# Designing a nanobody against a Bacillus cereus group nucleotidyltransferase

The target is a nucleotidyltransferase from the Bacillus cereus group: MPRIKKIGRFCPIDDEGYIINDAHIDKIQPIFMEVIQEIKNTCCEMLQDDLHSIYIRGSIPRGIGIEGIADIDVIILVRKDPNLIDLSWRKKLEVQSLQQFNCISGVELSFHSEKEVVNSKSFSFIGFMIRTHGICLFGEDVKLSLPKYKVSQDLAYEHLIQLRKQIGQARKELIHNKGVEDIADCCRWIMKIIIRAGLALTIDREGTYSRDLYPAYVLFSKYFPEQEKNMRKALQYVIEPINDINEILLFLNTFGEWLIERAEGNSSYL

The starting nanobody, numbered sequentially along its chain: QVQLVESGGGLVQVGGSLRLSCVVSGSIPSIYNIGWYRQAPGKRREMVADILNNGLIMYAGSVKGRFTISRDNAKKTSYLQMNNVKPEDTGVYYCRLDSKGAYWGQGTQVTVSS

This is the structural model for those sequences.
């Protein structure tokens, strides 16, 4: 059984209850600077006039990125519908970055319409992430055009509304995929979703939030102590993914279904 | 059209100091990053330092603590103060402006001698 490291923290909150962005450029370890710069520069060159702004988020700008393990997570805002932009270069950049830089284990680039994020009538998770977790690396920072955010039911619903679909997608990938690495990636991916969905069920009671998996597990276990072993197992599967498809599916069909039932609203008071 | 003109390169002794300047002229975008890259013989051009349009600064690990990047917005000039230089700092130093694409200066040679 892999040992769980007790790292991470809840989002800091100001006196009025708003989430404080604790990301800072001075927290980025120097070993990550070159790869961040390379990704930023490529986005600028490939997008030209379509580019609005670029943000980094995740463990690295929060000062808890681990060399060789951390992902580079980048949000790119563009001036038109991303589906109308040639983004075929994205995958090549992601692959080349991993080949050139052994300090990281992944690169995630996500592209979003600036107007849709800033002008959204409903809760925008991308707007939330930019305001509360992002550092602007290029362009006009939309932070001042975005609201301040509290820990809210809208934030909770972001982690819950797609849970049934996400678990269904994971089952489908596990059944149709025979590669050891693909099974392990699916295991890691769905267990992260499960942990964050568990945190979202506590938001009404505690009013705190974290992107970090250990704090999420701790808070969930406080309010669902009879499910602590299941959530601990999900966290262990993130740390050391398994490739036993039947074991993963059994977990999704038991604890995953328990979580879906809590998430789906009409029975939320159970 | 943006023009970048570097100056201040030359010969410097190990442990010495040198200050590079980059004057930006032409149709300067309202939003841009400005920085310095270098290319040693036989090596790829690499980032040295960058000032983001919001004032945040990035340094390569190999120069952090020894080099300081700054800008004077009134003079449209970026500076690279190189202190405690090492032989591995030898190369051609390029000013780069990032906006809706990249603009490069022609480069200035820095040679660190023992």
């Amino acid at each position: 059984m892999p040992r769980i490291k007790k790292i991470g923290r809840f989002c800091p909150i100001d006196d009025e209850g708003y989430i404080i962005n604790d990301a800072h450029i001075d927290k980025i370890q120097p070993i990550f600077m070159e790869v961040i710069q390379e990704i930023k520069n490529t986005c600028c060159e490939m997008l030209q006039d379509d580019l609005h702004s670029i943000y980094i988020r995740g463990s690295i700008p929060r000062g808890i990125g681990i060399e060789g393990i951390a992902d580079i997570d980048v949000i790119i805002l563009v001036r038109k519908d991303p589906n109308l932009i040639d983004l075929s270069w994205r995958k090549k950049l992601e692959v080349q970055s991993l080949q050139q830089f052994n300090c990281i284990s992944g690169v995630e680039l996500s592209f979003h319409s600036e107007k849709e994020v800033v002008n959204s009538k409903s809760f925008s998770f991308i707007g939330f992430m930019i305001r509360t977790h992002g550092i602007c690396l290029f362009g006009e920072d939309v932070k001042l055009s975005l609201p301040k955010y509290k820990v809210s039911q809208d934030l909770a619903y972001e982690h819950l509304i797609q849970l049934r679909k996400q678990i269904g997608q994971a089952r489908k990938e596990l059944i149709h995929n025979k590669g050891v690495e693909d099974i392990a990636d699916c295991c890691r991916w769905i267990m992260k979703i499960i942990i964050r969905a568990g945190l979202a069920l506590t938001i009404d009671r505690e009013g705190t939030y974290s992107r970090d998996l250990y704090p999420a597990y701790v808070l969930f276990s406080k309010y669902f102590p009879e499910q602590e072993k299941n959530m601990r197992k999900a966290l262990q599967y993130v740390i050391e993914p398994i490739n036993d498809i039947n074991e993963i599916l059994l977990f999704l069909n038991t604890f995953g279904e328990w979580l879906i039932e809590r998430a789906e609203g009409n029975s939320s008071y159970l | 059209q943006v023009q970048l003109v570097e100056s201040g390169g030359g010969l410097v002794q190990v442990g010495g100091s040198l200050r590079l300047s980059c004057v930006v002229s032409g149709s300067i975008p309202s939003i841009y990053n400005i920085g310095w890259y270098r290319q040693a013989p036989g090596k790829r051009r690499e980032m040295v330092a960058d000032i983001l349009n919001n004032g945040l600064i990035m340094y390569a690990g190999s120069v952090k603590g020894r080099f300081t990047i700054s800008r004077d917005n009134a003079k449209k000039t970026s500076y690279l103060q190189m202190n405690n230089v090492k032989p591995e700092d030898t190369g051609v130093y390029y000013c780069r402006l990032d906006s809706k694409g990249a603009y490069w200066g022609q480069g200035t040679q820095v040679t660190v001698s023992s």

Every structure and binding outcome described here is a computer prediction, with no measurement behind it.

## CDR2 and the target's strand

Is the predicted effect of changing the binder's Leu52 to Asn positive, negative, or null? Positive. In the starting design, this CDR2 leucine rests against Leu137, on a strand of the target. Asparagine instead forms a hydrogen bond to the backbone of the target's Cys136, while the binder's Asn53 and Asn54 lose their bonds to the backbone of Gly139 and Cys136, respectively.

A small polar side chain may suit this exposed backbone, although the exchange of contacts does not clearly explain the gain. This mutant becomes the parent, the design on which further substitutions are made.

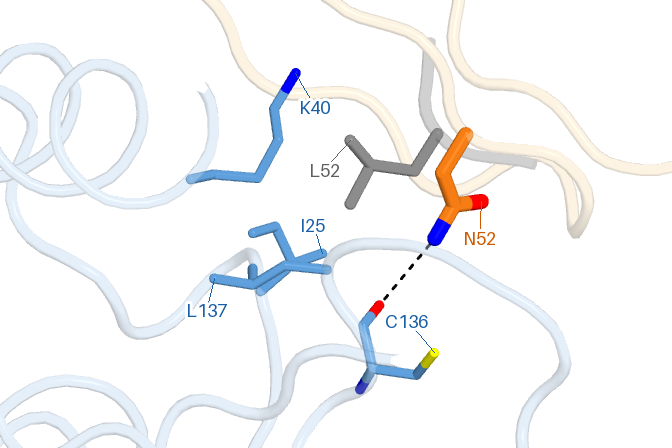
Leu52 to Asn near the target's Cys136 and Leu137, with the old side chain in gray, the new one in orange and target residues in blue. Only one of the repeated predictions is pictured each time, with dashes for its possible hydrogen bonds; a bond that most other predictions lack is treated as absent in the text.

## CDR3, CDR2 and the helical face

If you don't mind my asking, does Asp98 to Asn reduce the binder's hold on the target? Yes, the predicted hold is greatly reduced. Asp98, in CDR3, forms a salt bridge with the target's Lys40 and lies against Cys44 and Phe138. Asparagine is about the same size but neutral, and it keeps only the Cys44 contact. The binder's Asn53 regains its bond to Gly139, yet the loss of charge probably matters more. The parent keeps Asp98.

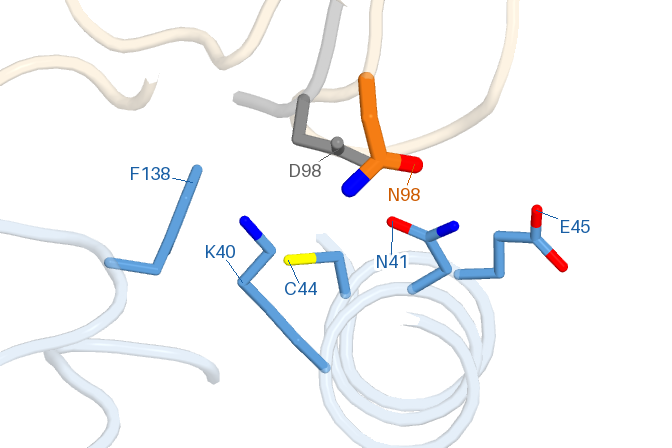
Asp98 to Asn, with the target's Lys40, Cys44 and Phe138.

How's binding affected by Leu56 to Tyr together with Asp98 to Glu? Very negatively, in the prediction. The parent's Leu56, in CDR2, touches the target's Ile25, but the mutant has no reliable bound arrangement to inspect. Glutamate preserves the charge at 98 while reaching farther, and tyrosine is bulkier than leucine. Either could spoil the fit, and both are discarded.

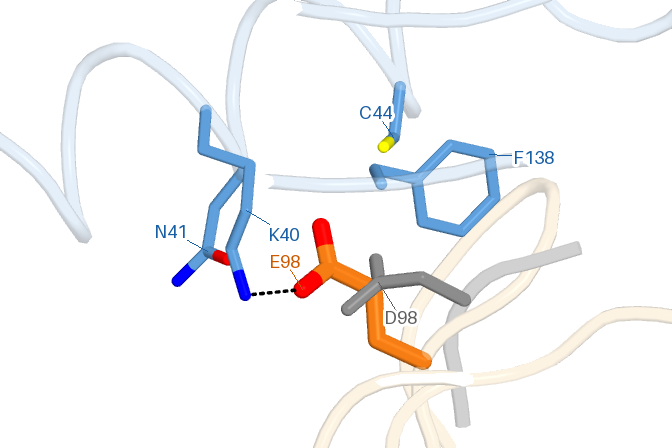
Asp98 to Glu, with the target's Lys40, Asn41, Cys44 and Phe138.

Does Tyr59 to Asp raise affinity, lower it, or leave it alone? Predicted affinity stays about the same. This CDR2 position only grazes the target's Met33 with either side chain, and the neighboring binder residue Met58 loses its contact with Gln37. Tolerance of so different a residue suggests that position 59 contributes little directly. The parent is retained.

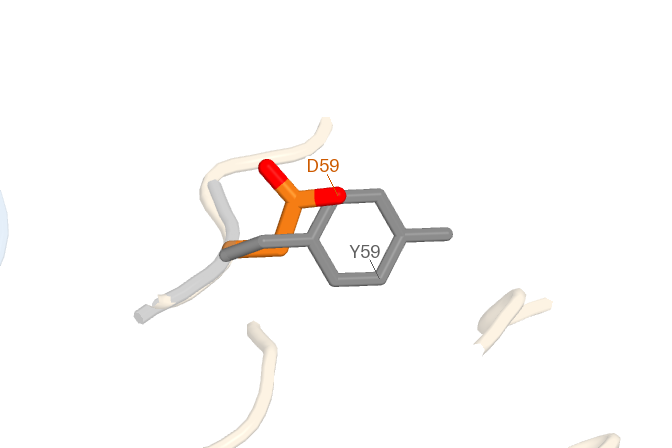
Tyr59 to Asp, with no target residue close enough to be drawn.

May I ask whether Asp98 to Pro loosens the binder's grip? Yes, the modelled grip is far weaker, and the mutant cannot be placed on the target with confidence. Proline has no charge to offer the target's Lys40, and its ring restricts the backbone, which could also reshape CDR3. Aspartate stays.

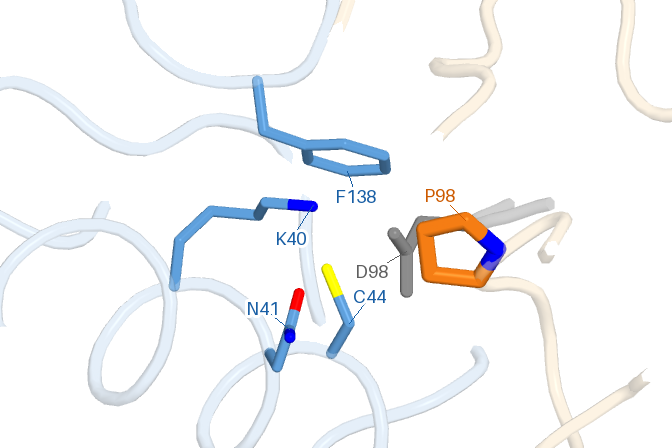
Asp98 to Pro, overlaid on the parent's pose beside the target's Lys40, Cys44 and Phe138.

## CDR1 and its neighboring loops

How does binding respond to Asn33 to Trp combined with Tyr59 to Ala? Positively, according to the model. Asn33, in CDR1, hydrogen-bonds to the backbone of the target's Leu137 and touches Phe138. Tryptophan keeps a bond to that backbone and, in place of the Phe138 contact, lies against Gln37 and Lys40 on the helix. Ala59, like the tyrosine before it, merely brushes Met33.

The surroundings adjust too. The binder's Tyr32 settles against Phe138 and Gly139, while Ile31 leaves Gly139. Asp50 stops packing against Gln37, Asn52 loses its bond to Cys136, and the binder's Glu46 approaches the similarly charged Glu34 of the target. A large ring spanning helix and strand is a plausible source of the gain, but the substitutions arrive together, so neither can take the credit alone. Both pass into the new parent.

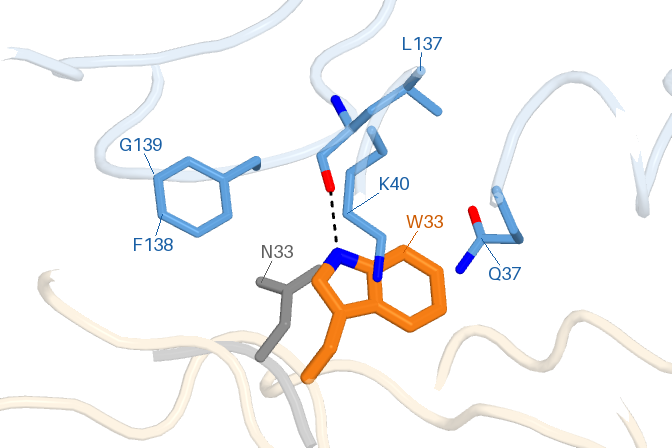
Asn33 to Trp, with the target's Gln37, Lys40, Leu137 and Phe138.

Is the expected effect of Tyr32 to Asn plus Ser99 to Arg positive, negative, or null? Strongly negative, with no dependable model of the complex. Asparagine lacks the broad ring that Tyr32 lays over the target's Phe138 and Gly139. Ser99, in CDR3, only skims Phe138, and a long, charged arginine may be hard to accommodate there. Either could be responsible, and the parent is unchanged.

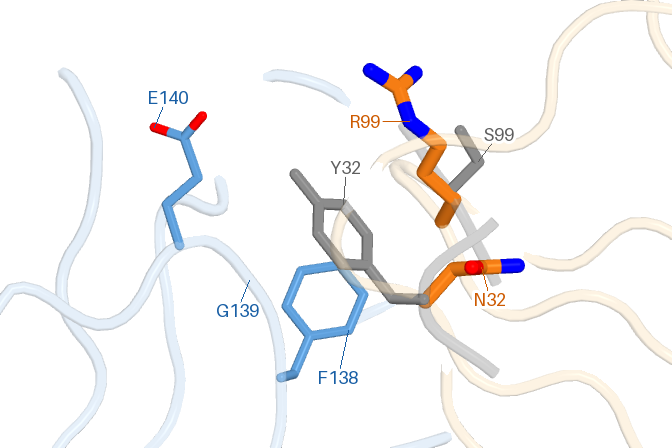
Tyr32 to Asn and Ser99 to Arg, overlaid on the parent's pose near the target's Phe138, Gly139 and Glu140.

Might I ask whether Tyr32 to Val with Ile57 to Val weakens the hold? Yes, the computed hold falls sharply, and the binder's placement becomes uncertain. Ile57, in CDR2, has only a glancing contact with the target's Met33, and valine is a modest change there. Suspicion therefore falls on position 32, where valine is hydrophobic but probably too small to cover Phe138 and Gly139. That remains an inference, since both Tyr32 mutants carry a second substitution. Neither change is kept.

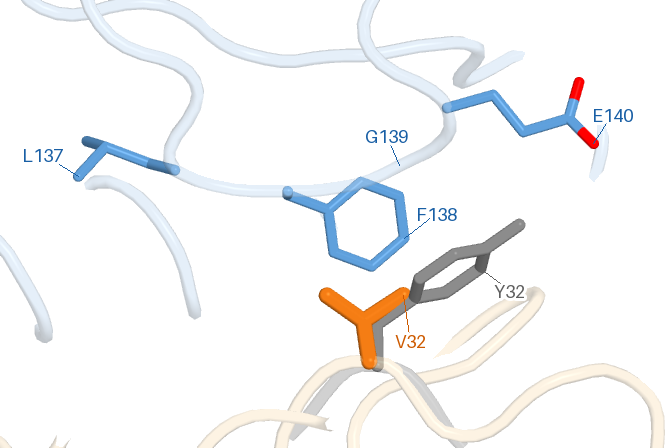
Tyr32 to Val, overlaid on the parent's pose beside the target's Leu137, Phe138 and Gly139.

How's binding affected by Leu56 to Lys alongside Arg96 to Lys? It is predicted to suffer badly, and no trustworthy pose emerges. In the parent, Arg96 of CDR3 forms a salt bridge with the target's Glu45 and hydrogen-bonds to both the side chain and backbone of Asn41. It packs against both residues, despite sitting near the positive Lys40.

Lysine keeps the charge but lacks arginine's flat head, which can donate hydrogen bonds in several directions. At 56, lysine puts a charge beside the target's hydrophobic Ile25. Both could contribute, and the parent stands.

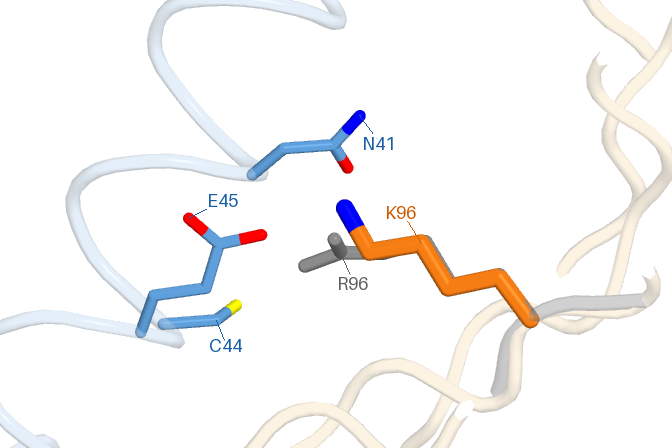
Arg96 to Lys, overlaid on the parent's pose with the target's Asn41, Cys44 and Glu45.

Does Ile31 to Phe have a positive, negative, or null effect on predicted affinity? A large negative one, leaving no convincing bound arrangement. Ile31 makes no consistent contact with the target in this parent, so the contacts do not explain the result. The larger ring might disturb CDR1 next to Tyr32 and Trp33. Isoleucine remains.

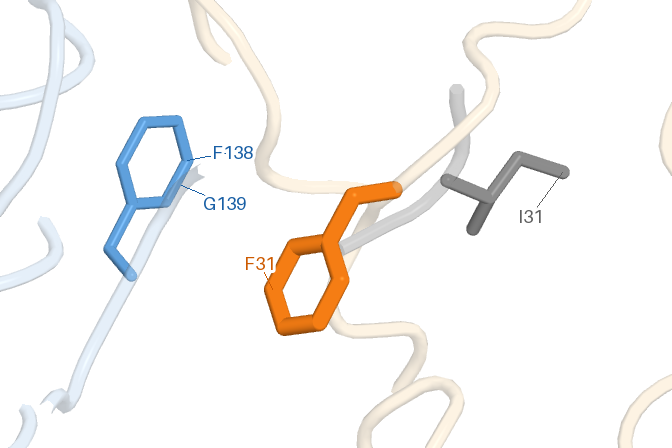
Ile31 to Phe, overlaid on the parent's pose near the target's Phe138 and Gly139.

## The rim and center of the interface

If I may ask, does Leu56 to Val reduce how well the binder holds on? No, the predicted hold becomes firmer. Both side chains rest on the target's Ile25, so no new partner accounts for the gain. The shorter, less flexible valine may simply fit more neatly. A preference for compact hydrophobic residues would also agree with the tyrosine and lysine mutants, though each carries another substitution. Val56 joins the parent.

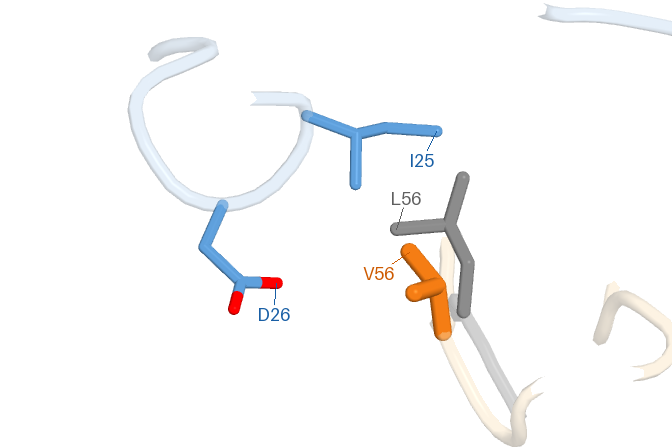
Leu56 to Val, with the target's Ile25 and Asp26.

What happens to binding with Ser30 to Arg and Asp98 to Asn? Predicted binding is far poorer, and the complex cannot be modelled reliably. Ser30, in CDR1, has no lasting target contact, whereas Asp98 still pairs with Lys40 and touches Cys44 and Phe138. Neutralizing it is the likelier cause, given its effect in an earlier parent, but the arginine's share is unknown. Both are left behind.

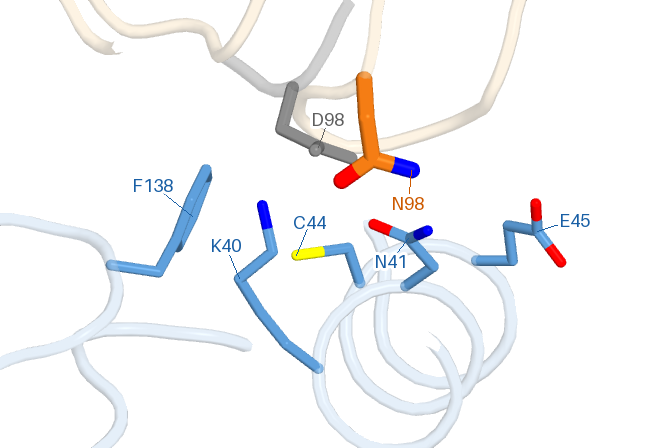
Asp98 to Asn, with the target's Lys40, Asn41, Cys44 and Phe138.

Is the modelled effect of Trp33 to Ser positive, negative, or null? Negative. Serine hydrogen-bonds to the target's Lys40 and touches Phe138, but gives up tryptophan's packing on Gln37 and Lys40 and its bond to Leu137.

The binder shifts. Its Asp50 now packs against Gln37, and Asn52 touches Leu137 and bonds to its backbone. Meanwhile Tyr32 leaves Phe138 and Gly139, and the framework residue Met47 leaves the target's Glu34. This suggests that tryptophan both fills space and supports the pose in which Tyr32 reaches the target. The parent keeps Trp33.

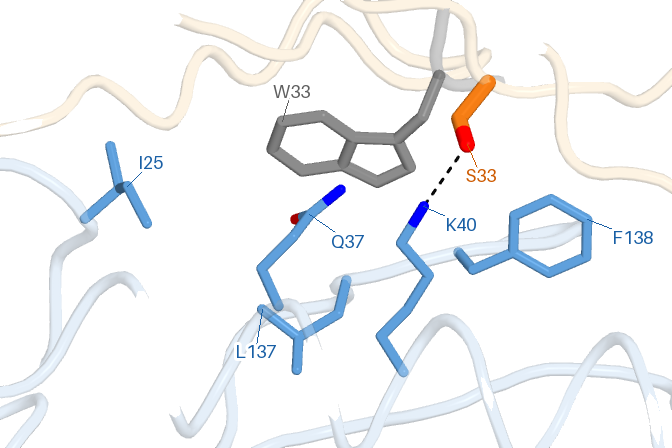
Trp33 to Ser, with the target's Gln37, Lys40, Leu137 and Phe138.

Would you mind my asking whether Asp98 to Asn, alone in the current parent, weakens the hold? Yes, the expected hold is much weaker, with no well-defined pose. Asparagine cannot reproduce the salt bridge to the target's Lys40, and the substitutions gained along the way apparently do not compensate. Asp98 is retained.

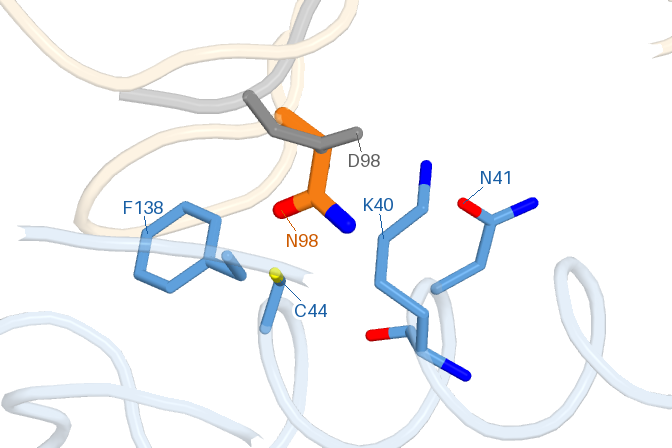
Asp98 to Asn, overlaid on the parent's pose with the target's Lys40, Cys44 and Phe138.

## What this target wants from a binder

The best design carries Asn33 to Trp, Leu52 to Asn, Leu56 to Val and Tyr59 to Ala. It has a confidently modelled interface and is predicted to bind far better than the starting nanobody.

Its sequence is: QVQLVESGGGLVQVGGSLRLSCVVSGSIPSIYWIGWYRQAPGKRREMVADINNNGVIMAAGSVKGRFTISRDNAKKTSYLQMNNVKPEDTGVYYCRLDSKGAYWGQGTQVTVSS

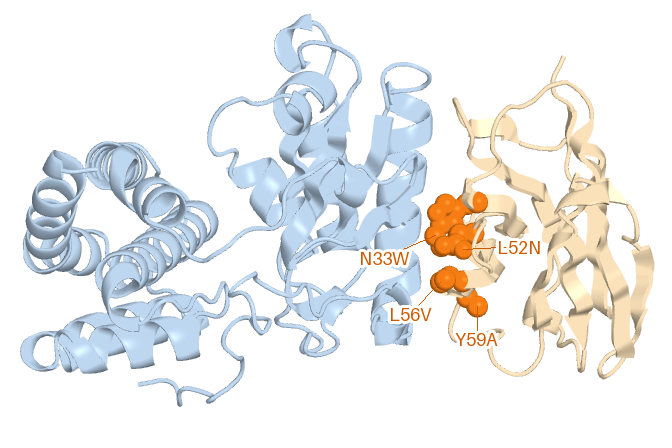
The final complex, with the target in pale blue, the binder in pale orange and side chains that differ from the start as orange spheres.

The predictions favor complementary charges along the target's helix. The clearest case is the binder's Asp98 opposite Lys40, with Arg96 engaging Asn41 and Glu45 nearby. The binder's Asp50, Tyr37 and Trp104, never varied here, add polar contacts to the same helix.

They also favor aromatic side chains in CDR1, with Trp33 between helix and strand and, less certainly, Tyr32 over Phe138 and Gly139. A compact hydrophobic residue at 56 suits the target's Ile25, while the binder's Met47 and Met58 cover Met33 and Gln37. Asparagine is preferred to leucine at 52, although its initial hydrogen bond does not persist, and position 59 appears permissive.

The predictions argue against removing the charge at 98, shrinking Trp33 to serine, or placing phenylalanine at 31. Replacing Tyr32, using lysine at 96 or glutamate at 98, and putting a bulky or charged residue at 56 also look risky, though that evidence comes only from paired substitutions.